User: The target is a DUF1573 domain-containing protein from Flavobacterium sp., possibly just one domain of it: MTPSTLAWKEDTYNFGDIEKGKPVSHDFTFKNTTKQTVLITNVKASCGCTATNYTKTPIKPGESGSVTATFNAANPNAFNKQITVTTSDSDVNKILTIKGKVIGGDTEAAPSVVKQQ

The starting design is a 68-residue minibinder: SSSSLRRRRLIRYYLYYYDYYQNANANGGDGDSAQELQALQRKLQRLQQQLQQDDEEAARRRRRRYSS

Predicted structure:
Amino acid sequence: MTPSTLAWKEDTYNFGDIEKGKPVSHDFTFKNTTKQTVLITNVKASCGCTATNYTKTPIKPGESGSVTATFNAANPNAFNKQITVTTSDSDVNKILTIKGKVIGGDTEAAPSVVKQQ
Amino acid sequence: SSSSLRRRRLIRYYLYYYDYYQNANANGGDGDSAQELQALQRKLQRLQQQLQQDDEEAARRRRRRYSS
Repeated sequence: MTPSTLAWKEDTYNFGDIEKGKPVSHDFTFKNTTKQTVLITNVKASCGCTATNYTKTPIKPGESGSVTATFNAANPNAFNKQITVTTSDSDVNKILTIKGKVIGGDTEAAPSVVKQQ
Repeated sequence: SSSSLRRRRLIRYYLYYYDYYQNANANGGDGDSAQELQALQRKLQRLQQQLQQDDEEAARRRRRRYSS
């Protein structure tokens, strides 16, 4: 049993400021740098606010796979959500992260006074 | 979790045969090899779905403890 050697392009994505009620998506990709065909066996988001999809077919050596995270942006404020990816080549889970800040919904609650400078 | 381990082992087993038939198809295989590859892909997809369903059911059962 060995840790996964899949070459992920990135494992964290910051959406920045996003509009409330407008879902956003990001694709996390990896290259299969192992000598065996790999299958993504499961993908699980930390909350129901994040929908996931992923490559369902076997991924040959040298080929790429992807995991898509779609955040619903239903509630305002900062978010930081984890996606757990399991693959056939290892028992060690891969953690992907999406983060950002949902803007909108209530713009009258706290007017900013720091901008006068 | 023991069923989850067995399903992961089955996935690795079927991936071995997927590579086997993939090589046979490239070396002059015919439509029978392609059908075997499709059948293996369906078995792999079913195991993926079962692993996902097991995780979702376990989460629901943890939230329902001590309600009975």

How does it sit on the target?

Reply: Every structure and binding effect here comes from computation, not measurement. Two binder helices lie against the target's loops and strands. On helix 1, I11, L15 and Y18 cover target T37, L39, T41 and P58. Binder R12 hydrogen-bonds to the backbone of target S88 and forms a salt bridge with D91, while binder D19 hydrogen-bonds to target T37 and binder Q22 rests on target K60.

On helix 2, Q41, L44 and L51 touch target P58, L39 and T41, respectively. Binder Q48 lies over target L39 and T41 and hydrogen-bonds to the backbone of I40 and K56, and binder D55 hydrogen-bonds to target N42. This design is the first reference, and each step mutates whichever design is best so far.

User: What does L51Y do?

Reply: Predicted binding is weaker. On helix 2, leucine touches target T41, whereas tyrosine also reaches N42 and T86. The wider contact brings no benefit, perhaps because a rigid ring fits poorly among these small polar side chains. The reference stays.

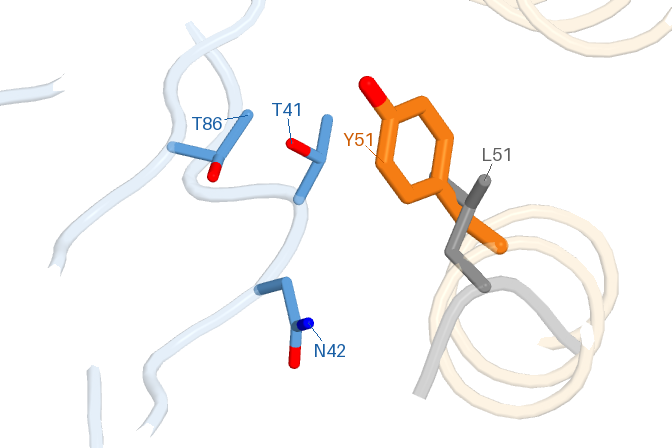
L51Y beside target T41, N42 and T86, with the old side chain gray, the new one orange and target residues blue. Here and below, any dashes link polar atoms that lie close in one sampled model; the text follows the consensus of the predictions, so the two can differ.

User: And I11A/L51K?

Reply: This pair is expected to be a much weaker binder, so it is dropped. Binder I11 covers target L39 and T41, and binder L51 also meets T41, but the variant has no reliable placement. Removing nonpolar cover from both helices may be the cause, though neither mutation can be blamed alone.

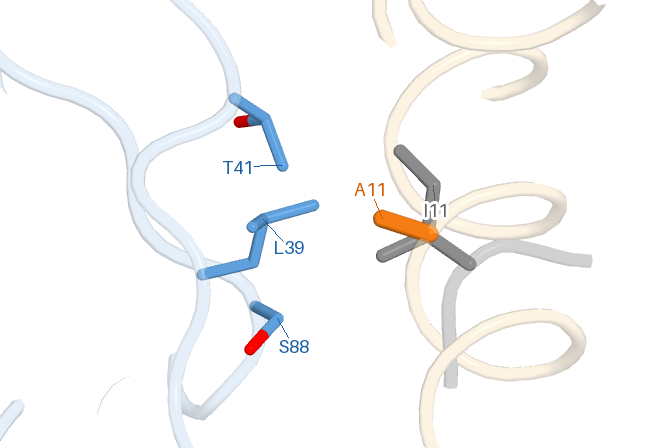
I11A with target L39, T41 and S88.

User: How does Q41E fare?

Reply: It ranks better and becomes the reference. Glutamine on helix 2 rests against target P58, while glutamate only grazes it, and binder L15 loses contact with target L39. These contacts don't explain the gain, although a negative charge might suit the neighborhood of target K56 and K60.

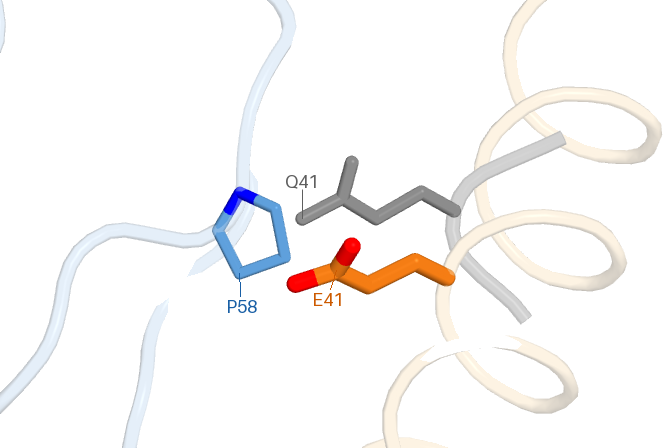
Q41E next to target P58.

User: What about L5A?

Reply: Predicted binding is essentially unchanged. Near the start of helix 1, neither leucine nor alanine holds a lasting contact with the target. The reference keeps L5.

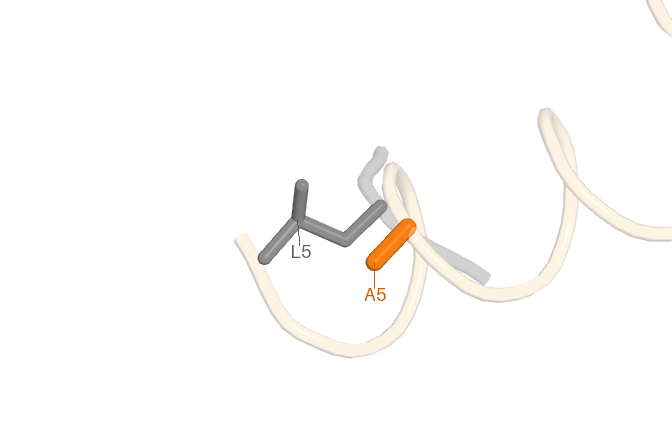
L5A, with no target residue close enough to draw.

User: What does L51Y do with E41 in place?

Reply: It is predicted to destabilize the complex greatly and is not kept. Tyrosine adds target N42 to leucine's contact with T41, and binder L15 regains target L39, but binder Q52 loses a hydrogen bond to target Y54. The ring again seems a poor fit on these strands.

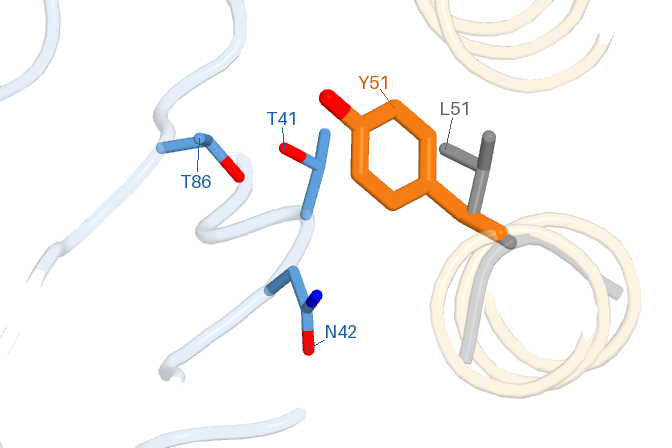
L51Y with target T41, N42 and T86.

User: What comes of I11S/D19V?

Reply: The variant is a far poorer predicted binder, and the reference stands. On helix 1, I11 covers target L39 and T41, and D19 hydrogen-bonds to both the side chain and backbone of target T37. The variant finds no dependable pose. Serine offers little nonpolar surface and valine's side chain cannot hydrogen-bond, so either could be responsible.

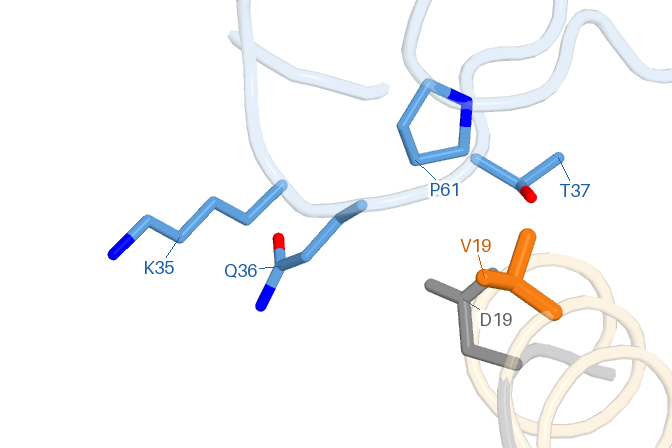
D19V, with the variant laid onto the earlier design's pose, near target K35, Q36, T37 and P61.

User: And Q22L?

Reply: Predicted binding is stronger, and L22 joins E41 in the reference. Both the old and new side chains on helix 1 lie against target K60. Leucine may be a better match for the lysine's hydrocarbon stem, and it also favors a helix. The gain comes even though binder Q52 loses its hydrogen bond to target Y54.

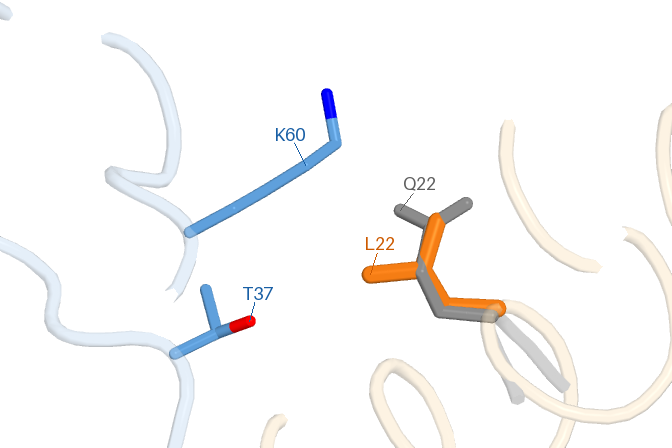
Q22L beside target T37 and K60.

User: What happens with A59E?

Reply: It ranks about level with the reference and is not adopted. Alanine on helix 2 has no persistent partner, while glutamate forms a salt bridge with target K44. An exposed ion pair competes with water, which may be why it adds so little.

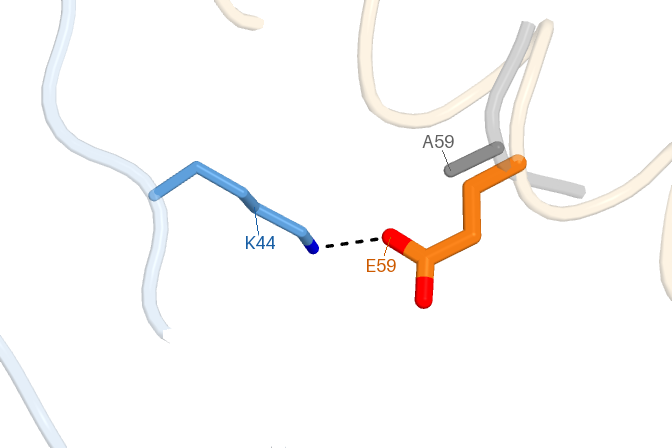
A59E and target K44.

User: What is the effect of L15A?

Reply: Predicted binding is far weaker, so L15 stays. This leucine on helix 1 sits against target T37, and with alanine the binder has no trustworthy placement. Since it is the only mutation, the leucine's nonpolar bulk probably helps seat the helix.

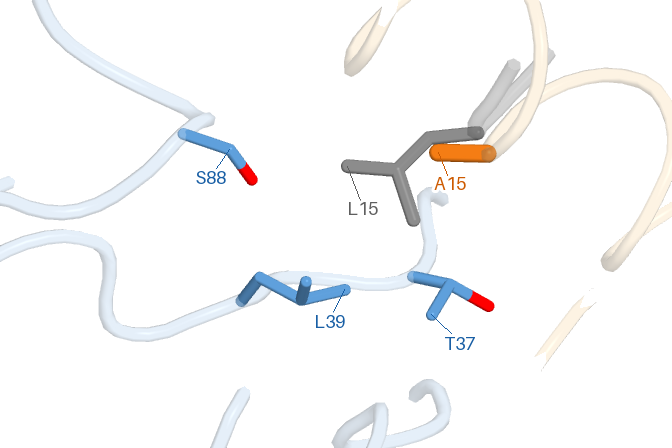
L15A with target T37, L39 and S88.

User: How about D30S/Q48R?

Reply: The pair is predicted to stabilize the complex and becomes the reference. Binder position 30, in a loop, has no regular target contact before or after. On helix 2, arginine keeps glutamine's hydrogen bonds to the backbone of target I40 and K56, and extends its packing from T41 and K56 to L39 and Y54.

Binder Q52 also gains hydrogen bonds to target Y54 and the T41 backbone, while binder I11 leaves target L39 and T41, and binder D55 lets go of target N42. Arginine's reach is a plausible cause of the gain, but this step doesn't separate it from D30S.

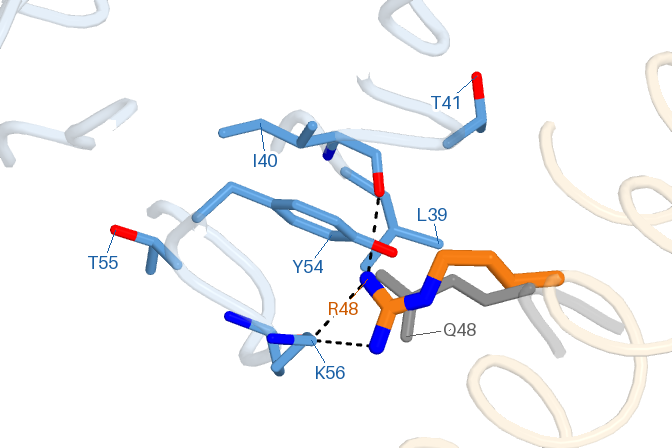
Q48R among target L39, I40, T41, Y54, T55 and K56.

User: What does R48N do?

Reply: It ranks far worse, and R48 is retained. Asparagine still touches target L39 and T41 and bonds to the I40 backbone, but it loses Y54 and K56, including the K56 backbone bond. Binder Q52 also slips off target N42, and new contacts from binder I11 and Y18 don't compensate. Asparagine appears too short to bridge the backbone sites that both glutamine and arginine reach.

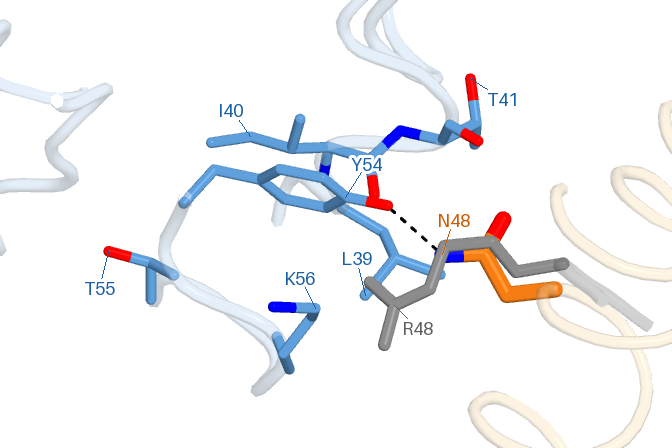
R48N among target L39, I40, T41, Y54, T55 and K56.

User: And L44I/R48I?

Reply: A much weaker binder is expected, so the reference holds. On helix 2, I44 only brushes target L39, where leucine packs against it. I48 retains just target T41 and makes neither backbone hydrogen bond. That fits a need for a long polar side chain at 48, but L44I may share the blame.

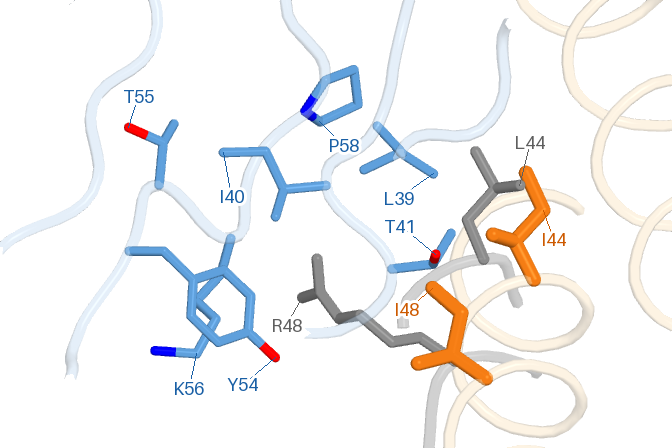
R48I and L44I near target L39, I40, T41, Y54, T55, K56 and P58.

User: Where does R8M come out?

Reply: There is no real change in predicted binding, and R8 remains. Arginine on helix 1 skims target T41 and T86, while methionine settles on T41. Binder D19 loses contact with target Q36 and binder R48 with target L39, which may offset that packing.

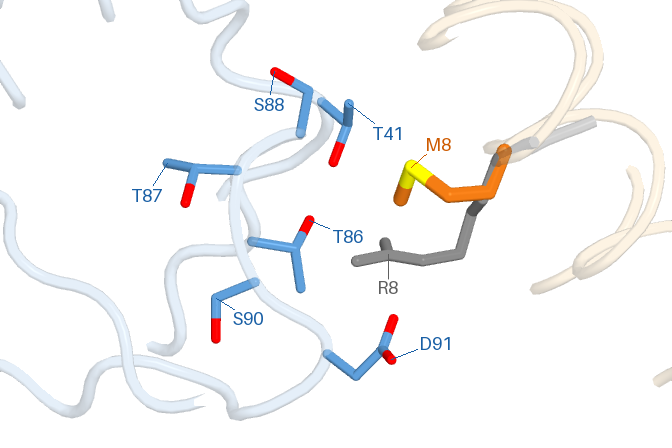
R8M with target T41, T86, T87, S88, S90 and D91.

User: What about L15M?

Reply: This is a poorer predicted binder and is set aside. Methionine extends leucine's contact with target T37 to V38 and L39, and binder I11 regains target T41. However, binder R48 comes off target L39 and binder L51 off target T41. Together with L15A, this suggests that leucine's size and shape both matter, with the longer chain perhaps disturbing helix 2.

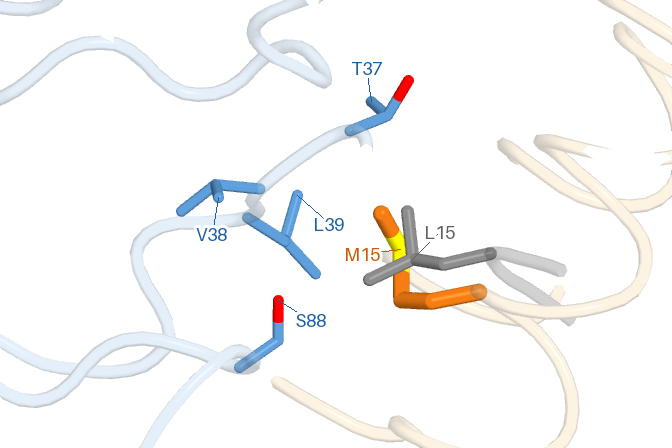
L15M beside target T37, V38, L39 and S88.

User: How does D55L do?

Reply: It ranks much the same, leaving the reference as it is. By now the aspartate on helix 2 has no stable target contact, and leucine only just reaches target N42. Binder I11 returns to target T41 without evident benefit.

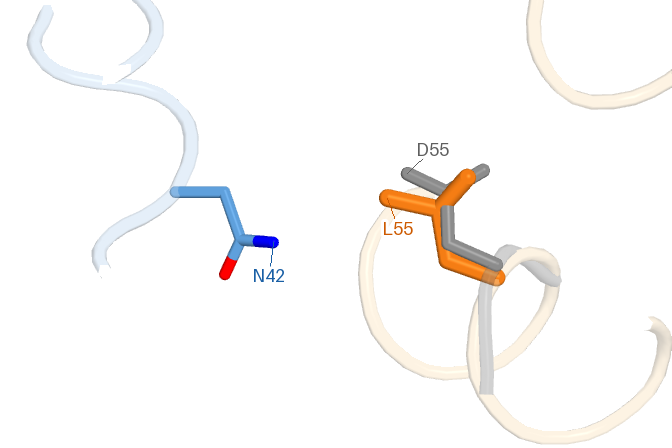
D55L near target N42.

User: And A26R/A39R?

Reply: Predicted stability of the complex hardly shifts, and the pair is not carried forward. Position 26 on helix 1 and position 39 on helix 2 make no sustained target contact as alanine or arginine, so the added charges seem to find no partner.

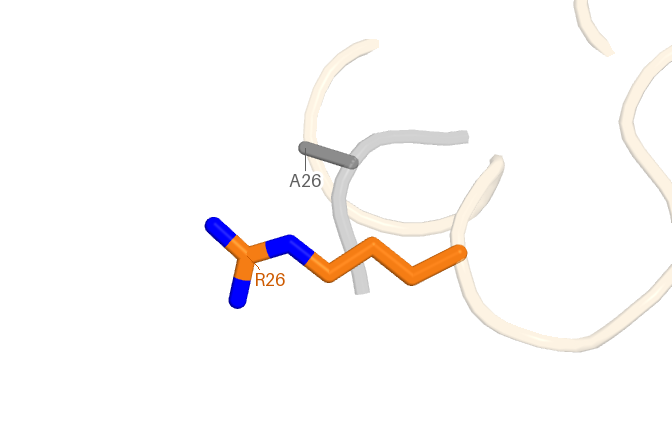
A26R, with the old binder laid onto the new pose and no target residue close enough to draw.

User: What does S67N do?

Reply: It is expected to bind about as well as the reference, which keeps S67. Neither serine nor asparagine engages the target from this loop at the binder's tail.

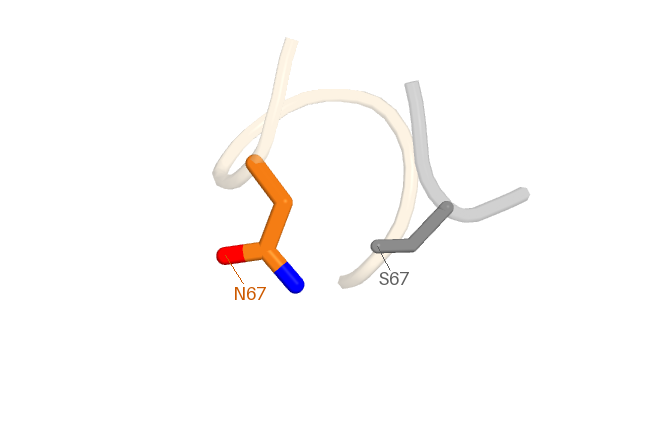
S67N, with the old binder laid onto the new pose and no target residue near enough to show.

User: Which design is best overall?

Reply: The one carrying Q22L/D30S/Q41E/Q48R, which ranks far better than the start and has a confidently predicted interface. Its sequence is: SSSSLRRRRLIRYYLYYYDYYLNANANGGSGDSAQELQALERKLQRLRQQLQQDDEEAARRRRRRYSS

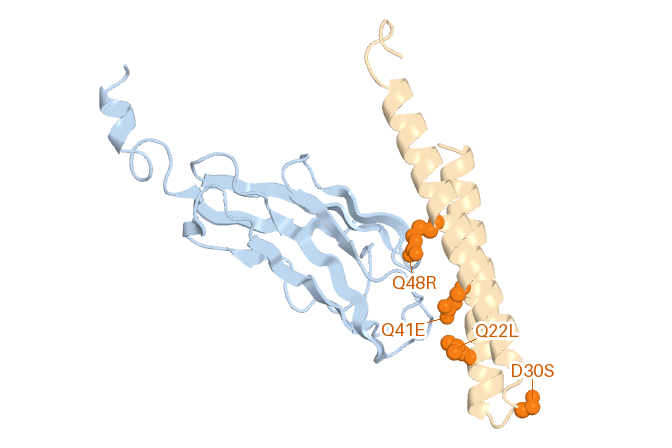
The whole final complex, with the target pale blue, the binder pale orange and side chains that differ from the start as orange spheres.

User: So what does this target want from a binder?

Reply: The predictions favor well-fitted nonpolar cover over target T37, L39 and T41, along with hydrogen bonds to the target's backbone. At binder position 48 they favor a long polar side chain that reaches the backbone of both target I40 and K56, arginine in the best design. Leucine is preferred at binder 15 against target T37, at 51 against target T41 and at 22 against target K60, and glutamate at 41 beside target P58.

The rest of the modelled interface is supplied by binder R12 at target S88 and D91, binder Y18 at target T37 and P58, binder D19 at target Q36 and T37, binder L44 at target L39, and binder Q52 at target T41, N42 and Y54. None of these is mutated alone, so their individual worth is uncertain.

The predictions disfavor alanine or methionine at binder 15, tyrosine at 51 and asparagine at 48, as well as the pairs I11A/L51K, I11S/D19V and L44I/R48I. Peripheral mutations, even one that adds a salt bridge, mostly leave predicted binding where it is.